A phenylalanine on a loop of the target, a putative transcriptional regulator from Alphaproteobacteria, offers a ring for a binder to pack against. Around it lie small residues, prolines and charged side chains. The binder is a 72-residue helical miniprotein.

Target sequence: MSEENVAQKQRGHSVVYSFFNKWEAPLRSGKVHVFFRKRFPSKSPVRVYFYIGAPVMAVVGSAKISKIERVSADQALSLAPRGCISEDELAKYLADRDSVGAIHMEDFIFFDKPVQADEISSRMVFSPPQNFQNISAEDEEMLMEMGR

Starting binder: SLEEKYRKEVMEKFKNNPEALKFLKEVLAKHKVSLSKLSSEILDFVYEAFKGYKKNGGSAEDFDLDDMLGLF

Predicted structure:
Amino acid sequence: MSEENVAQKQRGHSVVYSFFNKWEAPLRSGKVHVFFRKRFPSKSPVRVYFYIGAPVMAVVGSAKISKIERVSADQALSLAPRGCISEDELAKYLADRDSVGAIHMEDFIFFDKPVQADEISSRMVFSPPQNFQNISAEDEEMLMEMGR
Amino acid sequence: SLEEKYRKEVMEKFKNNPEALKFLKEVLAKHKVSLSKLSSEILDFVYEAFKGYKKNGGSAEDFDLDDMLGLF
Repeated sequence: MSEENVAQKQRGHSVVYSFFNKWEAPLRSGKVHVFFRKRFPSKSPVRVYFYIGAPVMAVVGSAKISKIERVSADQALSLAPRGCISEDELAKYLADRDSVGAIHMEDFIFFDKPVQADEISSRMVFSPPQNFQNISAEDEEMLMEMGR
Repeated sequence: SLEEKYRKEVMEKFKNNPEALKFLKEVLAKHKVSLSKLSSEILDFVYEAFKGYKKNGGSAEDFDLDDMLGLF
């Protein structure tokens, strides 16, 4: 019996990020090519899973991460149209920060059945992440199976 | 408004759970933030974090509200 799947969980290949409910429709449109976060993984994950907050409270889909980069506040504002966010909204988030993480996305996939937070937590260690939560290859495969 | 409705609903969850309410007060104190500054969605994430810590371990000192301000 091979242990290949166990070895992959140590690399942080995929991540879950939380989004407020208003982001579900933009994410499902596939037009959110970048999102901005103050904190991001030190090792670049290859895929991000979208947890949508109340009332949805579910992981609804994922996208391939093409890159994560720290950008200046001015660069972030110039990228705002690619993230379906107004400069005013982004400026409020940035506040007095000089820089922020920009997480670039492509190749969106959405589950046929969104996976409720309570279902996920019943099968693996999970709660809606405050920033991000790395997930193992084994847990990622379970999410994929639950969302079919 | 929907925001006011959701806020009322989440606050009822805290009112009905003294341990959750204590956790919320500890988070507010740690970050020196008034309750009125938190949106209904952030408040809901605090409640969910409380549930997760209750189940899996952890405390208000493990919660970082600044990370949640990235959820726009």

Structures and outcomes here come from a model's predictions of the interface, and nothing is measured in a lab. Each mutant is compared with the parent sequence, the highest-ranked design so far.

What does Asp66Leu do in the binder's fourth helix, where the aspartate forms a salt bridge with target Arg97? The mutant ranks lower. The model cannot place it reliably on the target, perhaps because leucine brings a greasy side chain to a positively charged patch.

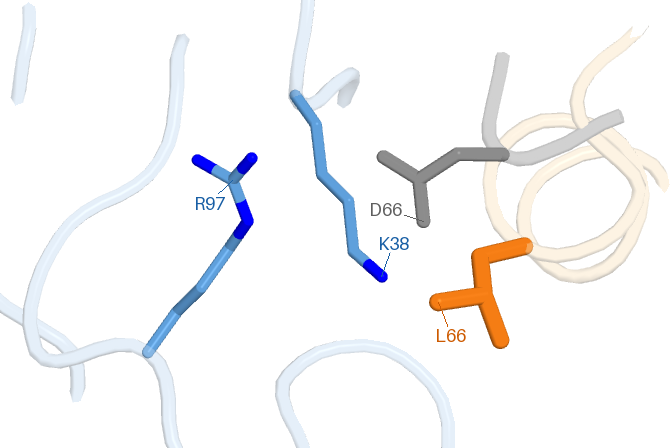
Asp66Leu near target Lys38 and Arg97, with the old side chain gray, the new one orange and target residues blue. Only one of the repeated predictions is pictured each time, with dashes for its possible hydrogen bonds; the text counts only contacts that most of the models share.

Next door, how does Asp67His fare? The aspartate lies against target Arg39 and Asn131, making a salt bridge to the former and a hydrogen bond to the latter. This mutant ranks lower, with an uncertain binding position. Histidine is mostly neutral and probably a poor partner for arginine.

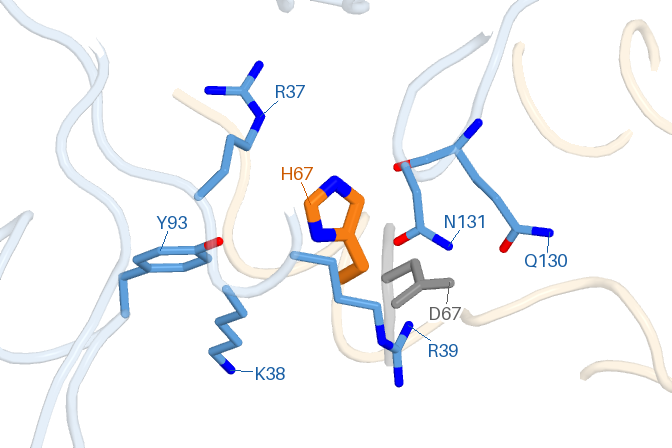
Asp67His among target Arg39, Gln130 and Asn131.

What follows from Asp44Ser in the third helix, where the aspartate rests against target Ala54? The design ranks higher and becomes the parent sequence. Serine only grazes target Ala54 and Met57, so the benefit may come from removing a charge beside nonpolar surface.

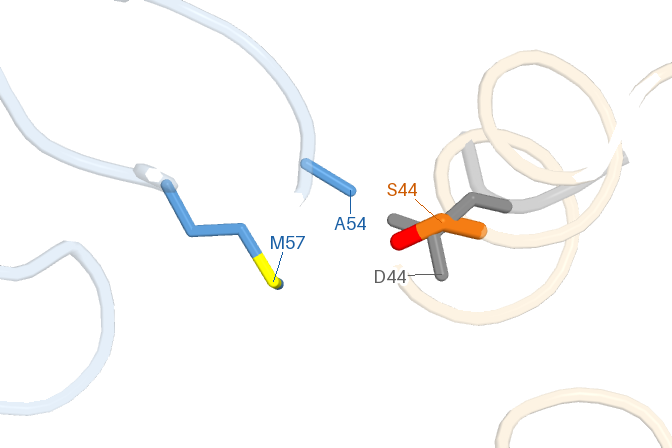
Asp44Ser beside target Ala54 and Met57.

How does Glu41Leu + Phe63Tyr compare? Binder Glu41 touches target Phe20, Asn21 and Ala54 and hydrogen bonds to the Asn21 backbone, while binder Phe63, in a loop, leans on target Gln130. The pair ranks far lower, and no dependable complex emerges. Losing the polar tip at 41 may matter, but the two changes cannot be separated.

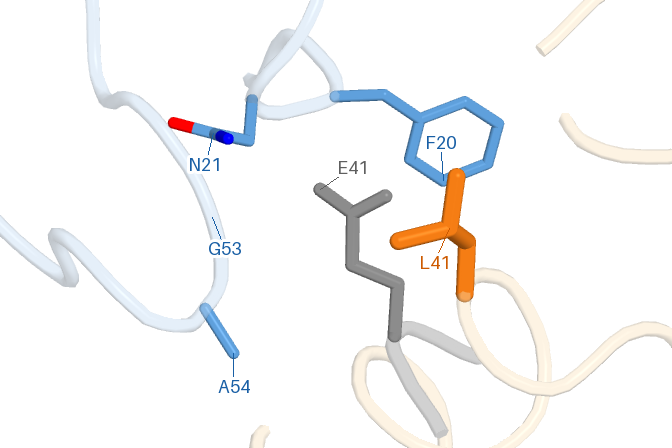
Glu41Leu near target Phe20, Asn21 and Ala54.

What happens with Gly70Phe + Phe72Leu in the binder's tail? In the current parent sequence, Gly70 skims target Phe36, Arg37 and Tyr93, and Phe72 sits against target Phe20. The mutant ranks higher, and both changes carry forward.

The new Phe70 meets target Tyr93. Leu72 nestles against target Phe36, Ile85 and Tyr93, and its backbone hydrogen bonds to Arg37. Binder Phe45 also gains contact with target Phe20. The tail plausibly covers this hydrophobic patch better, though neither change can be credited alone.

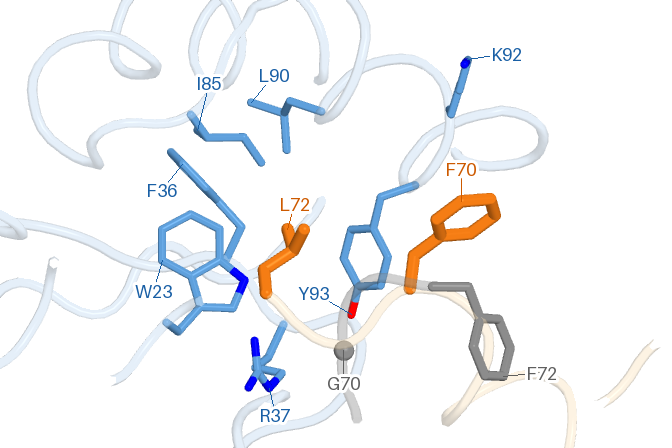
Gly70Phe + Phe72Leu near target Phe36, Ile85 and Tyr93, with the old binder laid onto the new pose.

Where does Asp62Asn + Asp67Tyr land? Binder Asp62 hydrogen bonds through its backbone to target Gln130, and Asp67 pairs with target Arg39 and bonds to Asn131. It ranks lower. Asn62 hardly reaches Gln130, while Tyr67 still touches both partners but offers Arg39 only a hydrogen bond. Binder Asp66 picks up a salt bridge with target Lys38. As with histidine, the missing charge at 67 is a likely cost, though the change at 62 may contribute.

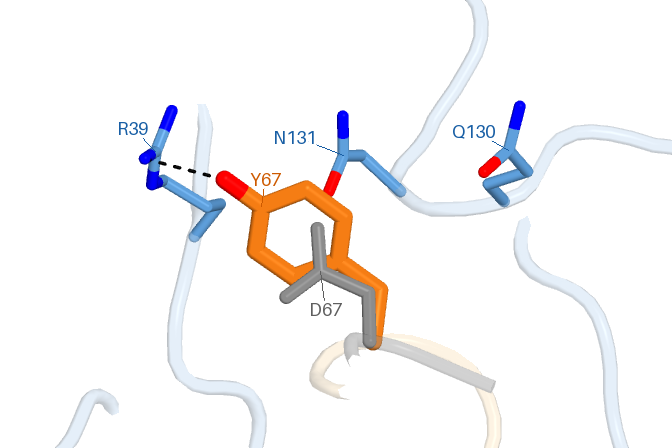
Asp67Tyr with target Arg39, Gln130 and Asn131.

What is the effect of Lys51Leu + Asp66Glu? Binder Lys51 forms a salt bridge with target Asp118, and Asp66 now just brushes target Lys38. The result ranks far lower. Leu51 finds no lasting partner, and Glu66 is as marginal as the aspartate. In the tail, Leu71 loses target Phe20 and Leu72 loses Ile85. The broken salt bridge is a reasonable suspect, but it is not tested alone.

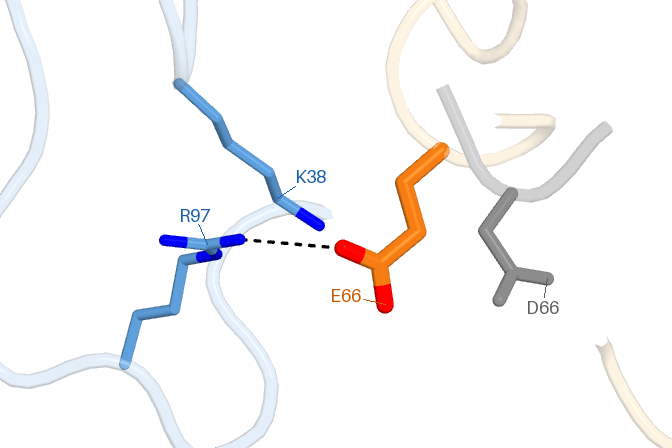
Asp66Glu near target Lys38 and Arg97.

What about Asp62Tyr, at the loop position whose backbone bonds to target Gln130? It ranks lower. That hydrogen bond survives, so the contacts do not explain the drop.

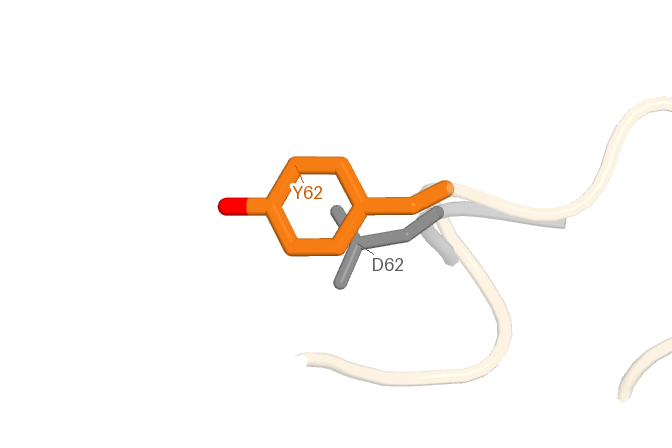
Asp62Tyr, with no target residue close enough to be drawn.

How does the interface respond to Phe45Leu + Leu71Asn? Binder Phe45 fits among target Ser18, Phe20, Tyr51, Gly53 and Pro128, and Leu71 lies against target Ser18, Phe20 and Arg37. The mutant ranks far lower. Leu45 makes only glancing contact with Tyr51 and Pro128, while Asn71 stays on Phe20 and hydrogen bonds to Arg37. Together the changes probably strip too much hydrophobic packing from this area.

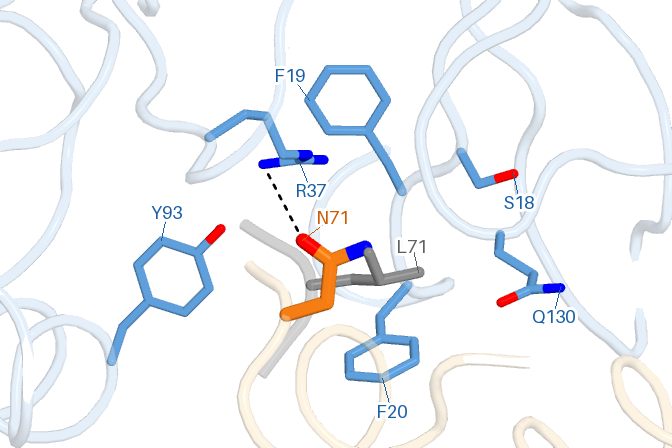
Leu71Asn near target Ser18, Phe20 and Arg37.

And Phe45Met + Leu71Asn, replacing the same two residues that flank target Phe20? This also ranks far lower. Met45 merely grazes target Ser18, Phe20, Pro129 and Gln130, Asn71 keeps only Phe20, and binder Asp62 loses its bond to Gln130. A flexible chain seems a poor substitute for a flat ring, although Asn71 again clouds the comparison.

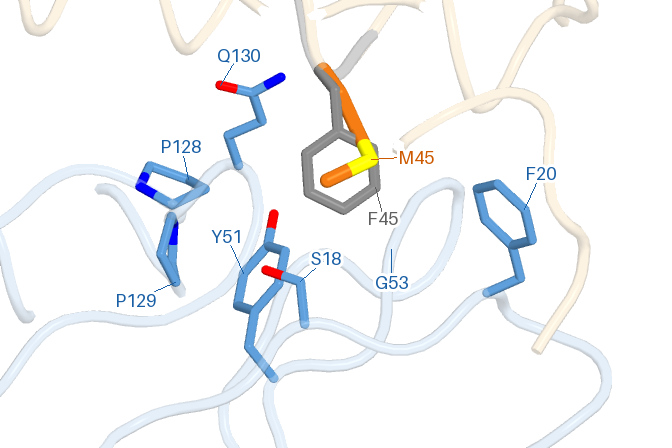
Phe45Met among target Ser18, Phe20, Pro129 and Gln130.

What does Phe45Asn do by itself, in the hollow that the ring fills between target Phe20, Tyr51 and Pro128? Alone, it ranks far lower, and the model settles on no trustworthy arrangement. A small polar amide presumably cannot fill this largely nonpolar space.

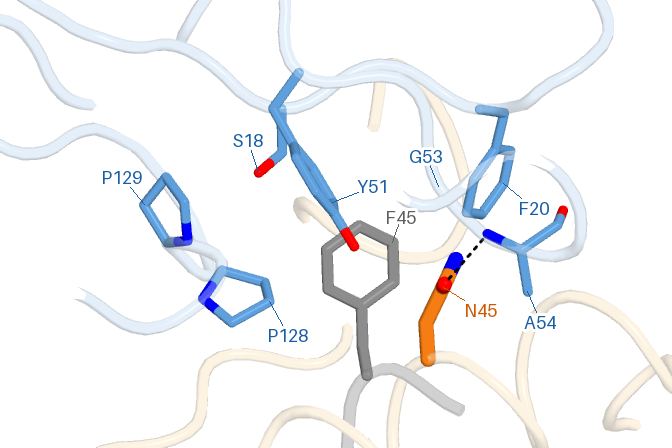
Phe45Asn near target Phe20, Tyr51, Gly53 and Pro128.

How does Lys15Gln + Phe45Arg perform? Binder Lys15, in the first helix, has no regular target partner, whereas Phe45 occupies that same hollow. The combination ranks far lower. Gln15 also stays clear of the target. Arg45 touches target Phe20 and hydrogen bonds to the Phe19 backbone but gives up the ring's other contacts, and binder Asp67 loses its salt bridge with target Arg39. Every replacement at 45 is consistent with a need for the aromatic ring.

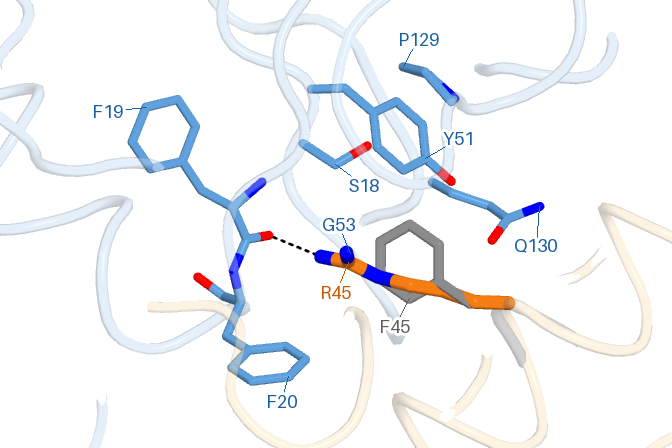
Phe45Arg beside target Phe19 and Phe20.

What comes of Glu41Ser, given that the glutamate spans target Phe20, Asn21 and Ala54 and bonds to the Asn21 backbone? The mutant ranks far lower. Serine retains only Phe20 and is probably too short to cover this stretch of surface.

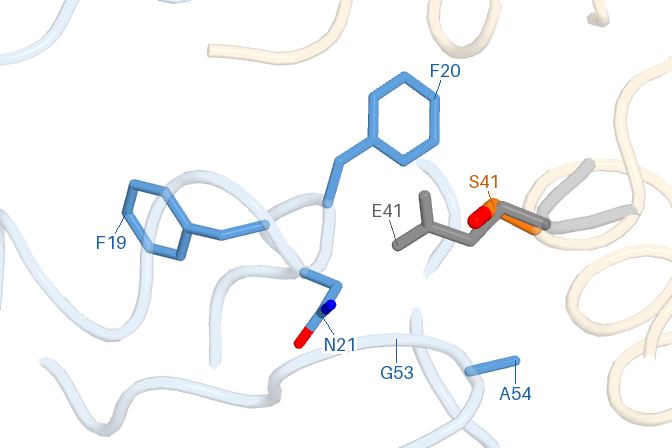
Glu41Ser near target Phe20, Asn21 and Ala54.

What does Asn56Met bring to the third helix, where the asparagine scarcely touches target Val125? It ranks lower. Methionine does settle against Val125, so the contacts leave the result unexplained. An added hydrophobic contact is no guarantee of a better prediction.

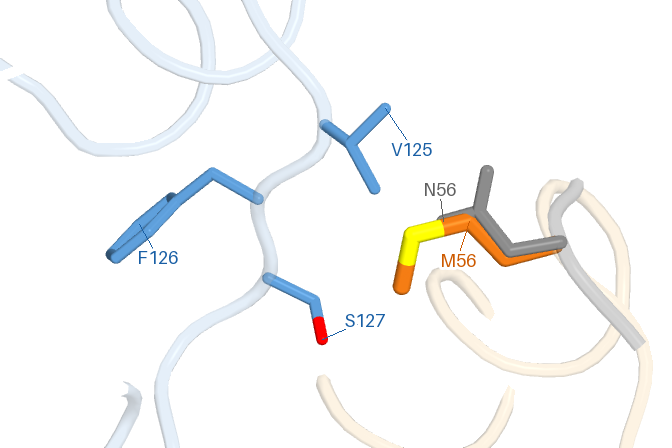
Asn56Met beside target Val125, Phe126 and Ser127.

How is Glu41Ile received, in place of the glutamate that reaches across target Phe20 to Asn21? It ranks far lower and has no well-defined position on the target. A branched, nonpolar side chain seems ill suited to the polar backbone here.

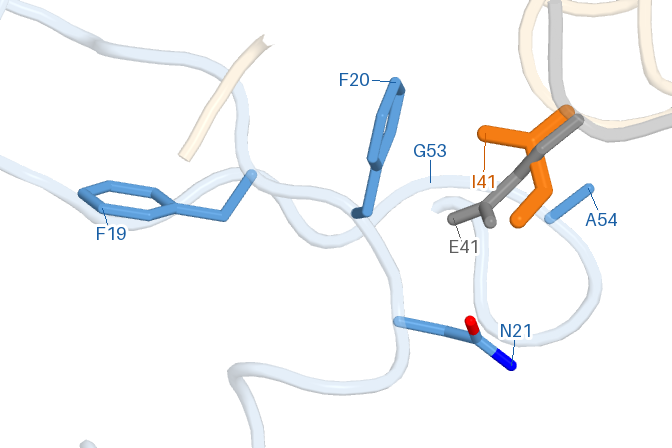
Glu41Ile near target Phe20, Asn21 and Ala54.

Where does Glu41Tyr + Glu48Met fall? Besides the glutamate at target Phe20 and Asn21, it replaces one that rests on target Met57 and Pro128, close to the like charge of Asp118. The pair ranks far lower, with no reliable placement. Tyrosine may be too bulky at 41, but this mutant alone cannot divide the blame.

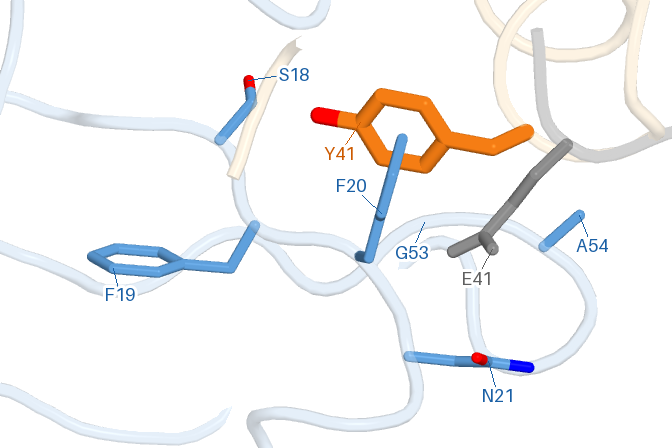
Glu41Tyr near target Phe20, Asn21 and Gly53.

What does Glu48Met do singly, replacing the acid that sits on target Met57 and Pro128 near Asp118? It ranks lower, though less severely than the pair, suggesting that Tyr41 adds its own cost. Met48 keeps both packing partners, but binder Phe45 loses target Phe20 and binder Asp62 loses its bond to Gln130. Those shifts may outweigh any relief from charge repulsion.

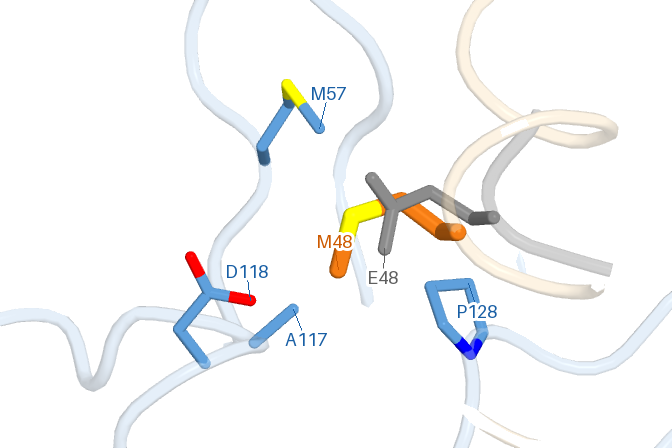
Glu48Met with target Met57, Asp118 and Pro128.

What happens with Ser40Tyr, at a third-helix position with no consistent target contact? The mutant ranks higher and is the new parent sequence. Tyr40 reaches target Ala54, while binder Glu41 stops packing against Asn21. The ring likely helps by covering a small nonpolar patch beyond serine's reach.

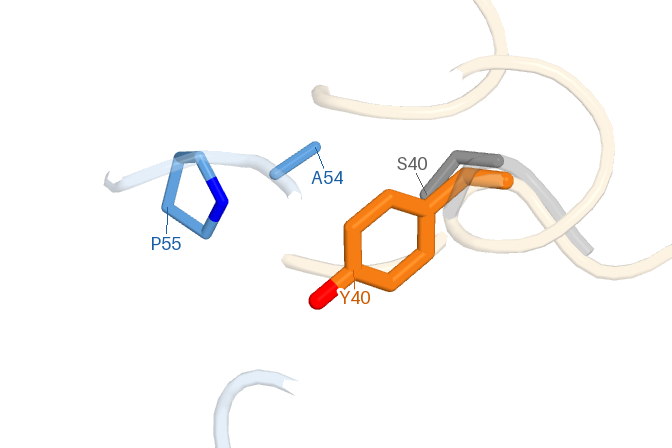
Ser40Tyr beside target Ala54 and Pro55.

How does Glu41Gln compare, now that the glutamate lies on target Phe20 and bonds to the Asn21 backbone? It ranks about level with the parent sequence and is not kept. Glutamine holds on to Phe20 without the hydrogen bond. In this background neither the charge nor that bond looks essential, and a slender side chain with a polar end best fits all the results at 41.

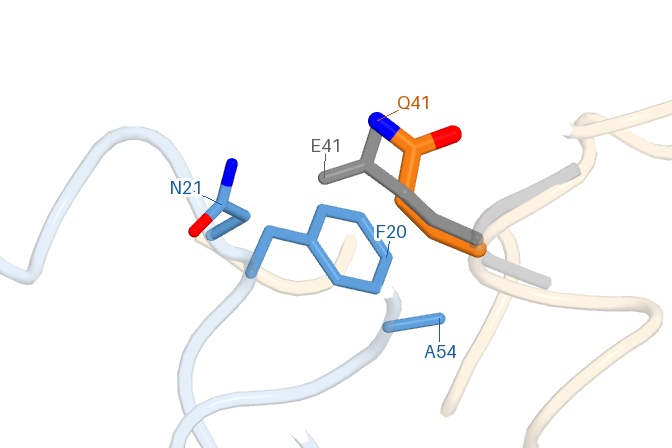
Glu41Gln near target Phe20, Asn21 and Ala54.

The best design overall carries Ser40Tyr + Asp44Ser + Gly70Phe + Phe72Leu. It ranks far higher than the start, and its interface is predicted with confidence.

Final binder: SLEEKYRKEVMEKFKNNPEALKFLKEVLAKHKVSLSKLSYEILSFVYEAFKGYKKNGGSAEDFDLDDMLFLL

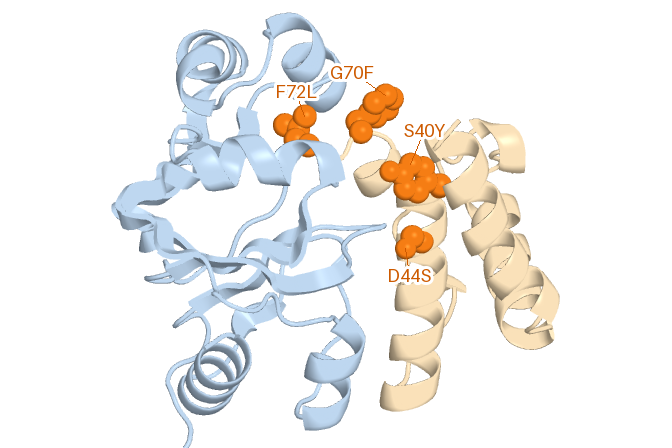
The final complex, with the target pale blue, the binder pale orange and side chains that differ from the start as orange spheres.

For this target, the predictions favor a hydrophobic center around its Phe20. Binder Phe45 fills the hollow by target Tyr51, Gly53 and Pro128, with binder Ile42 and Leu71 also against Phe20. Binder position 41 suits glutamate or glutamine. Beside target Ala54, tyrosine at 40 and a small, neutral serine at 44 are preferred. In the tail, Phe70 and Leu72 are favored as a pair, covering target Tyr93 and Ile85.

Around that center, the favored design keeps complementary charges, with binder Asp64 and Asp67 at target Arg39 and binder Lys51 at target Asp118. The predictions argue against giving up the ring at 45, putting short, branched or bulky residues at 41, and removing the acid at 67. They also discourage the greasier side chains tried at 48, 56, 62 and 66, even where these keep or add a contact.